Q: The target is a GGDEF domain-containing protein from Thiolapillus sp., with the sequence: LWRKARRESSHFRHLSQTDPLTGLYNHAYCYSLAEEEFHRCMRRKQPFVVVVADIDWFKRVNDTYGHAAGDKVLQAIAGVLQKHLGKVGIAGRTGGEEFTCFLPETDLETAIAIVRNCRNDIQPVIDFGKKIGVTLSYGLAVSHGEYKALDILVREADEALYEAKNQGRNQIITHNDVNIRKKA

The starting design is a 68-residue minibinder: RFAAILQSVMNDYTQTPEKRAVLQETLARLGIRDIEAFRRLLEAGGATREFSQRFQEAFREVLRRRAQ

Structure prediction before any mutation:
């Protein structure tokens, strides 16, 4: 009984902290964990990267293959993100087709290498014998301890993601890249 | 966690001769003889927080210089 009660409490906490479809952290819990790690990194002048990713043309996947196929795509993508980003940081599903990952103690160039491994590991999803090709667009932003709030850093990553979509999708763009374009 | 971060860089930067040269120069700045010595260090638990920070700083500097 006592052991069963602890398992049920842990199961309930897991459901309140994770997205049931993908198993990644849900939006609220992902940000809660990220805030703690972000403040720790800022106090220690350590780099912190935000990665925001969105599935390219996800509405078309649902429209063409149905929502069950779209769910399989979400699960497959989540698995790749967990494999590469979850062991070095915090990964969450933060929208219907949007994922946000936080990489403590990780510099921008290092984060790009990690994200590139994710991108290269994404394979077509097989649904009823059909191959569903999928790509993501990625926006990255880094802080090295300058005094900015986490939500500002997330906004910078979102701006980079928006630019990745404008440049033809299936791209990794950093906020520094966006600033260079605006200056030019 | 630090070993996983650095393993990810090694995985990406051993794919082509050009990337391998970047990794080799980074390791040289850290006094590490070659990629095999680096692999052994990671497997032996030598990737401390301090080492990871030094590696990433050297890695960024090498990439910056080569982009000139």
């Amino acid at each position: 009984l006592w052991r069963k009660a602890r398992r049920e409490s842990s199961h309930f906490r897991h459901l309140s902290q994770t997205d049931p479809l993908t198993g990644l952290y849900n939006h609220a819990y992902c940000y809660s964990l990220a805030e703690e790690e972000f403040h720790r990194c800022m106090r220690r002048k350590q780099p912190f990267v935000v990665v925001v990713a969105d599935i390219d043309w996800f509405k078309r996947v649902n429209d063409t293959y149905g929502h069950a196929a779209g769910d399989k795509v979400l699960q497959a993508i989540a698995g790749v993100l967990q494999k590469h980003l979850g062991k070095v940081g915090i990964a969450g599903r933060t929208g219907g087709e949007e994922f946000t990952c936080f990489l403590p103690e990780t510099d921008l160039e290092t984060a790009i290498a990690i994200v590139r491994n994710c991108r290269n590991d994404i394979q077509p999803v097989i649904d009823f014998g059909k191959k569903i090709g999928v790509t993501l667009s990625y926006g990255l932003a880094v802080s090295h301890g300058e005094y900015k709030a986490l939500d500002i850093l997330v906004r910078e990553a979102d701006e980079a993601l928006y630019e990745a979509k404008n440049q033809g999708r299936n791209q990794i763009i950093t906020h520094n890249d966006v600033n260079i374009r605006k200056k030019a | 966690r630090f070993a996983a971060i650095l393993q990810s860089v090694m995985n990406d930067y051993t794919q082509t001769p050009e990337k391998r040269a970047v990794l080799q120069e980074t390791l040289a700045r850290l006094g590490i003889r070659d990629i095999e010595a680096f692999r052994r260090l990671l497997e032996a638990g030598g990737a401390t927080r301090e080492f990871s920070q030094r590696f990433q700083e050297a890695f960024r500097e090498v990439l910056r210089r080569r982009a000139q």

A: Every structure here is computed, and each effect on binding comes from calculation rather than experiment.

Q: The first mutant is I5E/F59T. Binder I5, in helix 1, rests against target V88, and F59, in helix 4, against target E109. What happens?

A: The pair is predicted to impair binding severely, and no reliable pose emerges. A charged glutamate probably makes a poor neighbor for valine, though either substitution could be responsible.

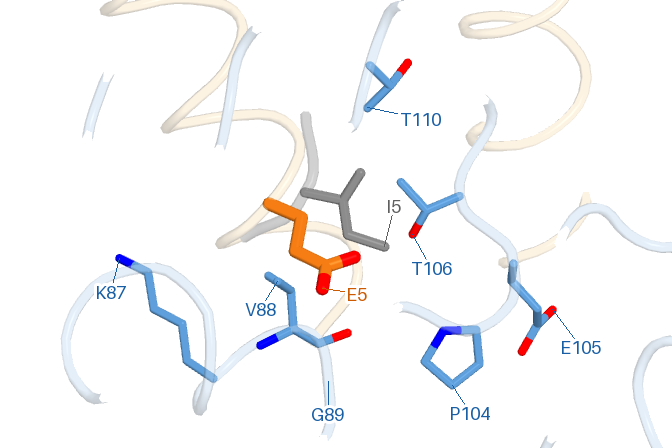
I5E overlaid on the earlier pose near V88 and E105, with the old side chain gray, the new one orange and target residues blue. The close-ups each come from a single predicted structure, whose polar contacts are dashed; the text goes by what most predictions agree on, which may be fewer bonds.

Q: What about I5V/Q56L? Besides shortening I5, it replaces the helix 4 glutamine that hydrogen-bonds to target T110 and the backbone of target E105 and D107.

A: This too is predicted to impair binding greatly, leaving the binder's placement uncertain. Leucine cannot make those hydrogen bonds and valine has less reach toward V88, so both may contribute.

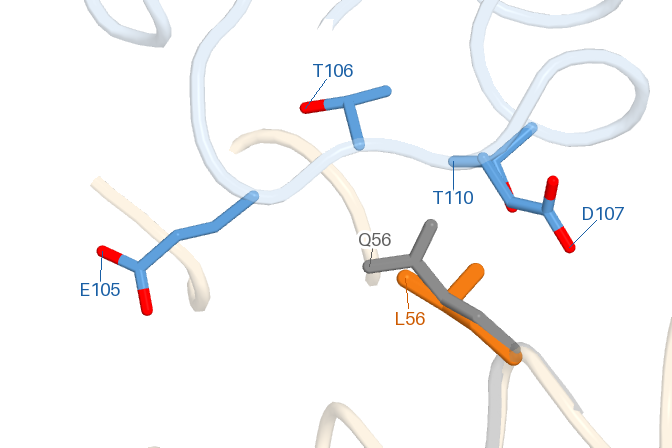
Q56L overlaid on the earlier pose beside target E105, D107 and T110.

Q: Binder D12, in helix 1, lies against target A113 and forms a salt bridge with target R116. How does D12E fare?

A: Despite keeping the charge, it is predicted to impair binding sharply. The glutamate touches A113 and R116 and hydrogen-bonds to target N120, but the salt bridge is gone. The extra methylene seems to carry the carboxylate past its partner.

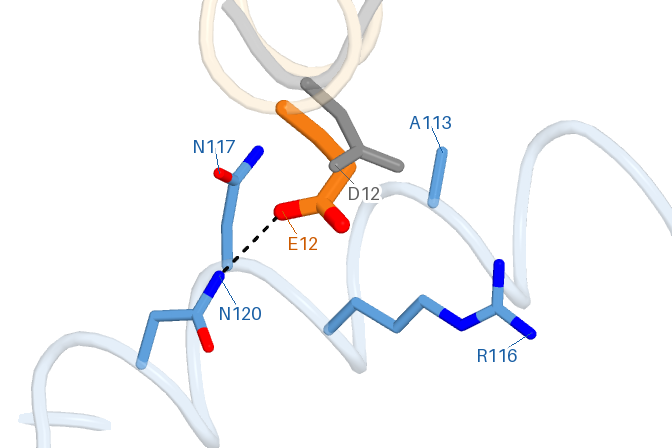
D12E among target A113, R116, N117 and N120.

Q: And Q15R? That helix 1 glutamine has no consistent contact with the target.

A: It is predicted to improve binding, and this mutant becomes the running best. The arginine hydrogen-bonds to N117 on a target helix. Its length and hydrogen-bond donors probably let it reach a partner that glutamine could not hold.

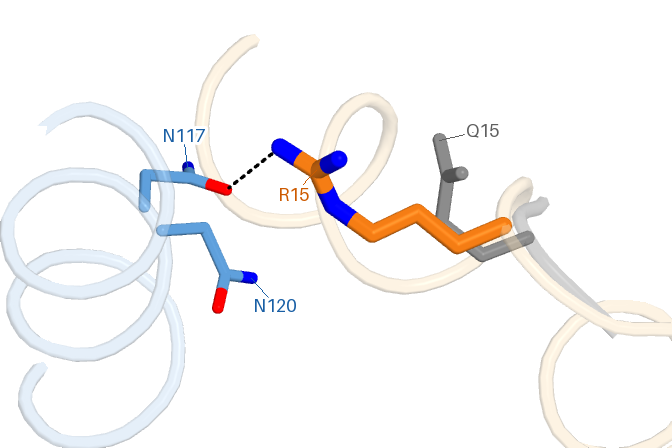
Q15R with target N117 and N120.

Q: With R15 carried forward, what does D12Q do? The aspartate sits against target A113 and R116, still bridging to the latter.

A: It is predicted to impair binding heavily, with no dependable pose. Glutamine is longer and neutral, so losing the salt bridge is again a likely cause.

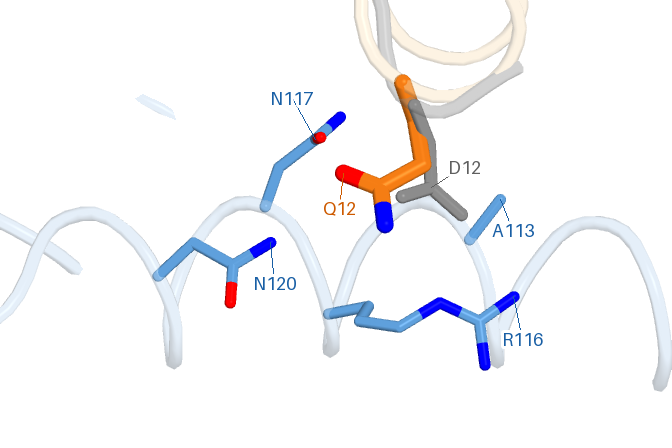
D12Q overlaid on the earlier pose near target A113 and R116.

Q: Binder F2, at the start of helix 1, leans on target E105. What comes of F2Y?

A: Predicted binding is essentially unchanged, so F2 stays. Tyrosine keeps the contact and adds a hydrogen bond to E105, while binder R49 loses its salt bridge to that same glutamate. The gain and loss may cancel.

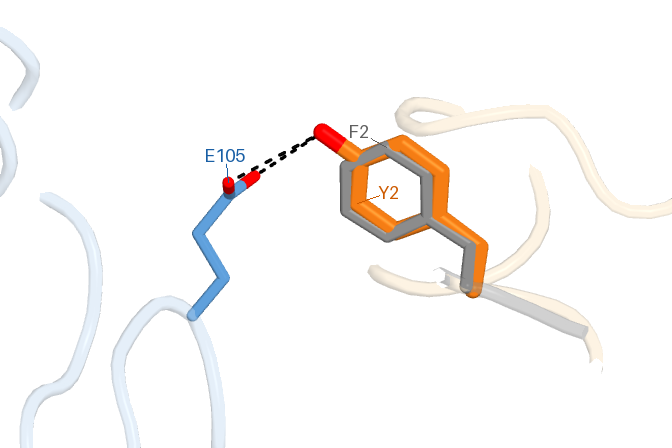
F2Y beside target E105.

Q: Consider Y13W/Q53T. In helix 1, Y13 contacts target A113 and hydrogen-bonds to target R116; in helix 4, Q53 only grazes target Q46 and E105.

A: Together they are predicted to impair binding markedly, and the complex becomes uncertain. Tryptophan is bulkier and lacks tyrosine's hydroxyl, while threonine is less favorable in a helix. Their effects cannot be separated here.

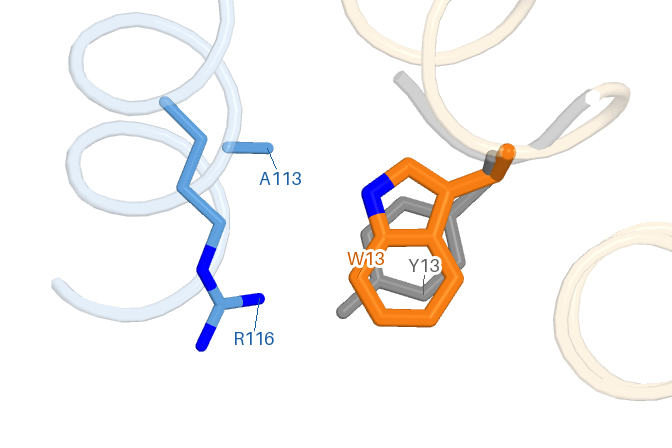
Y13W with target A113 and R116.

Q: R1E/Y13A replaces that same tyrosine along with R1, in the binder's opening loop, which forms a salt bridge with target E105. What is the result?

A: The substitutions are predicted to impair binding severely, yielding no trustworthy pose. Glutamate would face a like charge at E105, and alanine gives up the tyrosine's ring and hydrogen bond. Either could account for it.

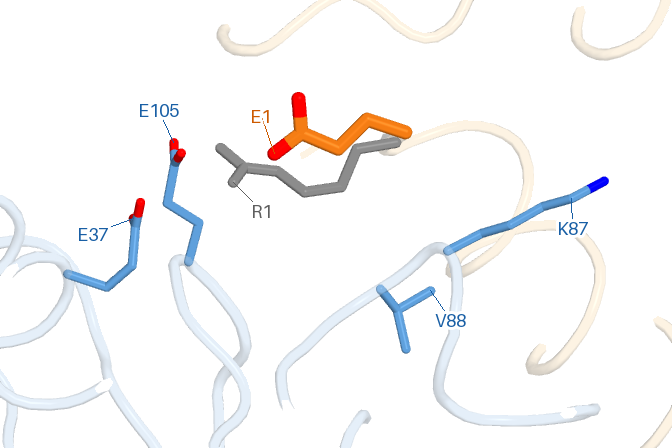
R1E overlaid on the earlier pose near target K87, V88 and E105.

Q: Binder K19, in helix 2, sits near the similarly charged target R116. How does K19R compare?

A: It makes little predicted difference to binding and is not kept. The arginine now lies against R116, but the like charges remain close and binder R15 loses its hydrogen bond to target N117, perhaps offsetting the added contact.

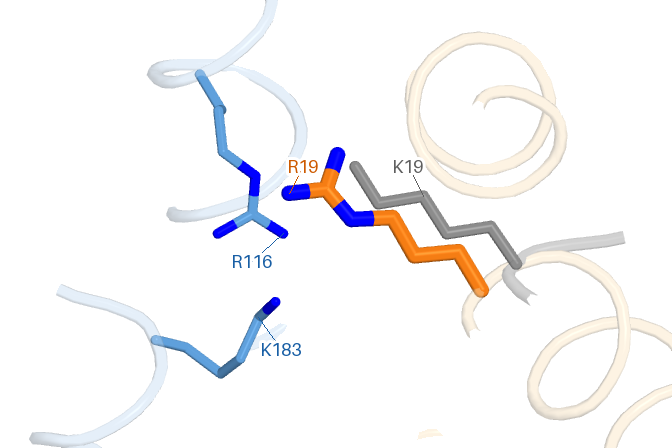
K19R with target R116 and K183.

Q: What about F2H, another substitution for the ring resting on target E105?

A: Binding is predicted to stay about level, and the running best stands. Histidine only brushes E105, and the bond from binder R15 to target N117 disappears. The contacts do not explain why this costs so little.

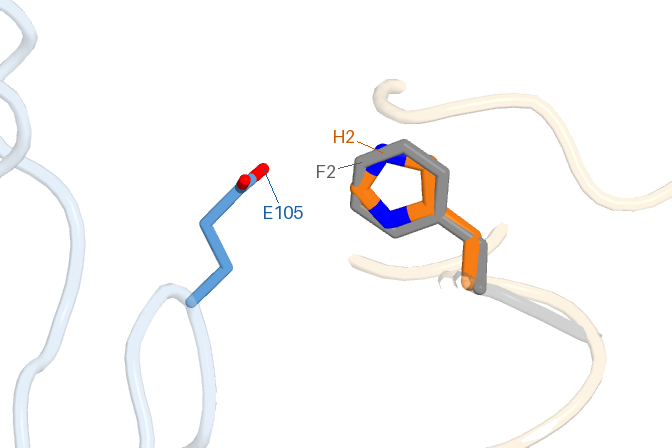
F2H beside target E105.

Q: D12L/R49Y replaces the aspartate paired with target R116 and a helix 4 arginine that bridges to target E105 while lying near positively charged target R44. How does it do?

A: The combination is predicted to impair binding greatly, and no convincing pose is found. Any relief from repulsion by R44 is probably outweighed by giving up the salt bridges.

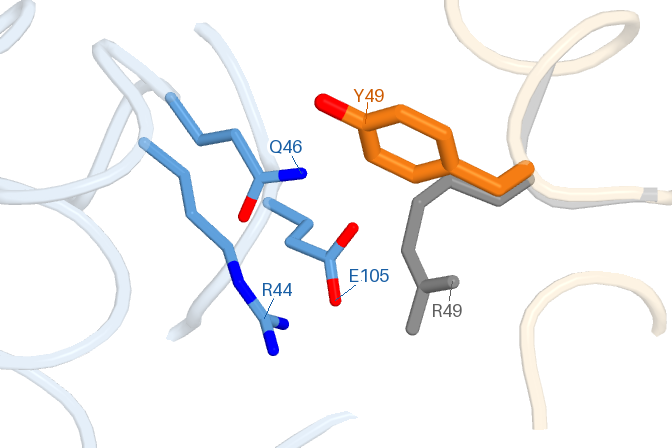
R49Y overlaid on the earlier pose near target R44, Q46 and E105.

Q: And Q56E, at the glutamine that hydrogen-bonds to target T110 and the backbone of E105 and D107?

A: Though similar in shape, glutamate is predicted to impair binding drastically, with no settled pose. It cannot donate hydrogen bonds as the amide does, and it brings negative charge to an already acidic loop. Both plausibly matter.

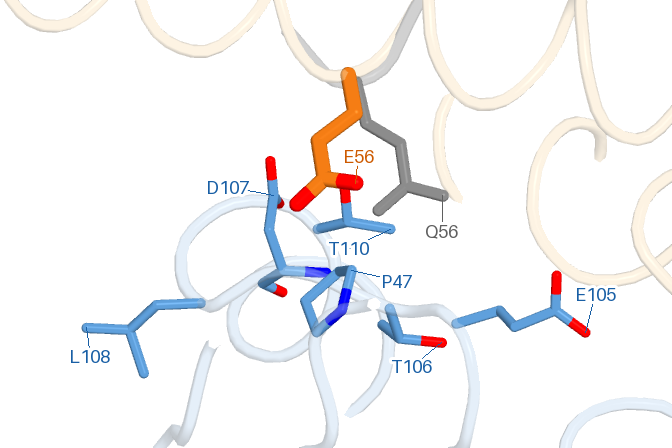
Q56E overlaid on the earlier pose near target E105, D107 and T110.

Q: R1M/D12Y changes the binder's salt-bridge partners for target E105 and R116, respectively. What follows?

A: This mutant is predicted to impair binding severely, and its position on the target is unresolved. Neither new side chain is charged, so lost ion pairs are a likely explanation, though the share of each is unknown.

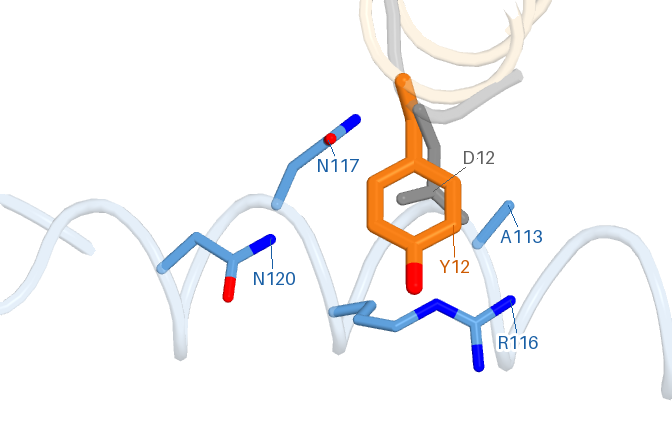
D12Y overlaid on the earlier pose near target A113, R116 and N117.

Q: What of D12Y/F59L, which replaces the aspartate at target R116 and the phenylalanine against target E109?

A: It is predicted to impair binding by a wide margin, again without a credible pose. The earlier losses at position 12 make tyrosine the stronger suspect, although this pair does not isolate it.

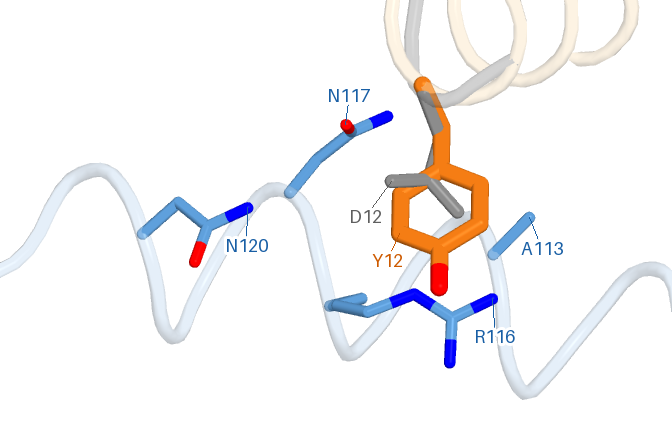
D12Y overlaid on the earlier pose beside target A113, R116 and N120.

Q: Binder R60, in helix 4, forms a salt bridge with target D107 and touches target E109. How does R60F fare?

A: The substitution is predicted to impair binding strongly, and no reliable complex results. A nonpolar ring between these acidic residues offers no countercharge, which probably explains the loss.

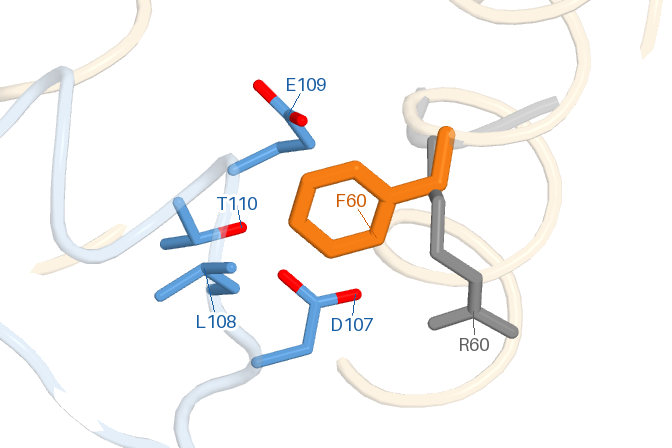
R60F overlaid on the earlier pose near target D107 and E109.

Q: D12E/R49K keeps the charges of the residues that bridge to target R116 and E105. What is the outcome?

A: Even so, it is predicted to impair binding steeply, leaving the pose in doubt. D12E was already damaging alone in the starting design, so it may suffice here; the effect of the shorter lysine is unknown.

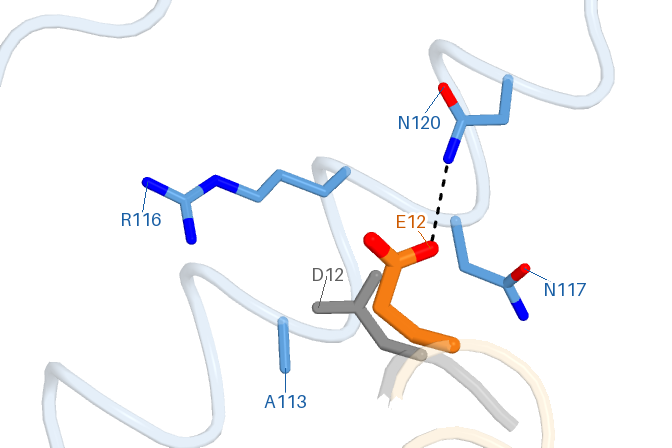
D12E with target A113, R116, N117 and N120.

Q: Take K19R/F59L, changing the lysine near target R116 and the phenylalanine on target E109. What happens?

A: This pair is predicted to improve binding, and both substitutions join R15 in the running best. R19 lies against R116, L59 only skims target E109 and T110, and R15 keeps its bond to target N117. Since K19R alone changed little, the gain seems to need F59L, by itself or in combination. A smaller side chain may let helix 4 settle better, but the contacts do not establish that.

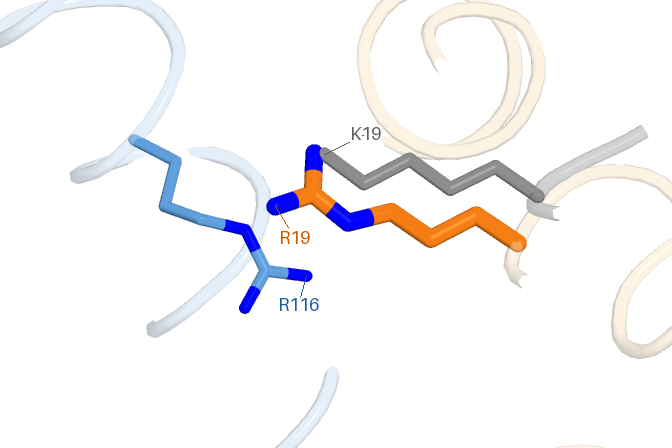
K19R beside target R116.

Q: On that background, what does I5K/N11Q do? Both are in helix 1, where I5 contacts target V88 and N11 hardly meets target N117.

A: They are predicted to impair binding severely, with no dependable pose, and are not kept. Lysine puts a charge against a hydrophobic contact, a plausible cause, though N11Q may contribute.

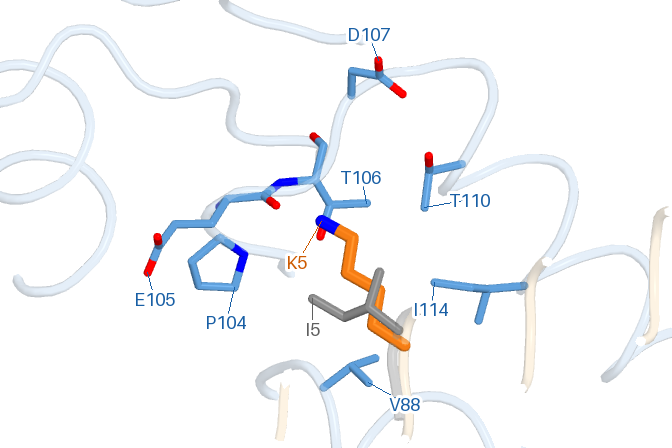
I5K overlaid on the earlier pose near target V88, P104 and I114.

Q: Which design is best overall?

A: Q15R/K19R/F59L, which is predicted to improve binding greatly over the start and has a confidently modelled interface. Its sequence is: RFAAILQSVMNDYTRTPERRAVLQETLARLGIRDIEAFRRLLEAGGATREFSQRFQEALREVLRRRAQ

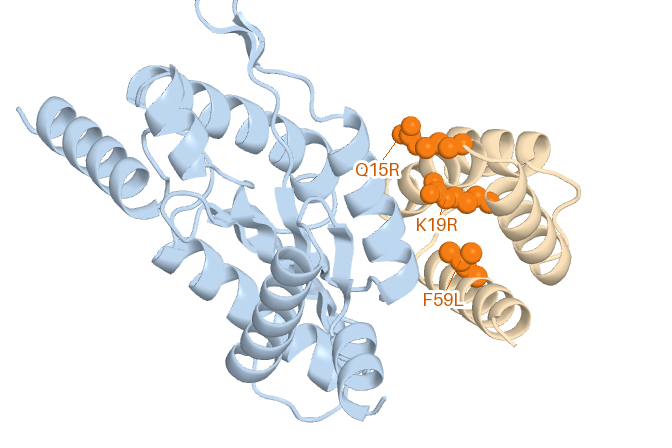
The final complex, with the target pale blue, the binder pale orange and the side chains that differ from the start as orange spheres.

Q: What does this target want from a binder?

A: The predictions favor precise polar contacts from helices 1 and 4. The clearest cases are a short aspartate at binder position 12 for target R116, a neutral glutamine at 56 for target T110 and the neighboring loop backbone, and arginine at 60 for target D107. Arginine at 15 adds a useful reach to target N117, and arginine at 19 with leucine at 59 is favored as a pair.

They also support keeping binder R1 and R49 at target E105, I5 on target V88 and Y13 on target A113, although these were only changed alongside other positions. Position 2 tolerates phenylalanine, tyrosine or histidine. The predictions argue against lengthening or neutralizing D12, putting an acid at 56, removing the positive charge at 60 and, less certainly, placing any charge against V88.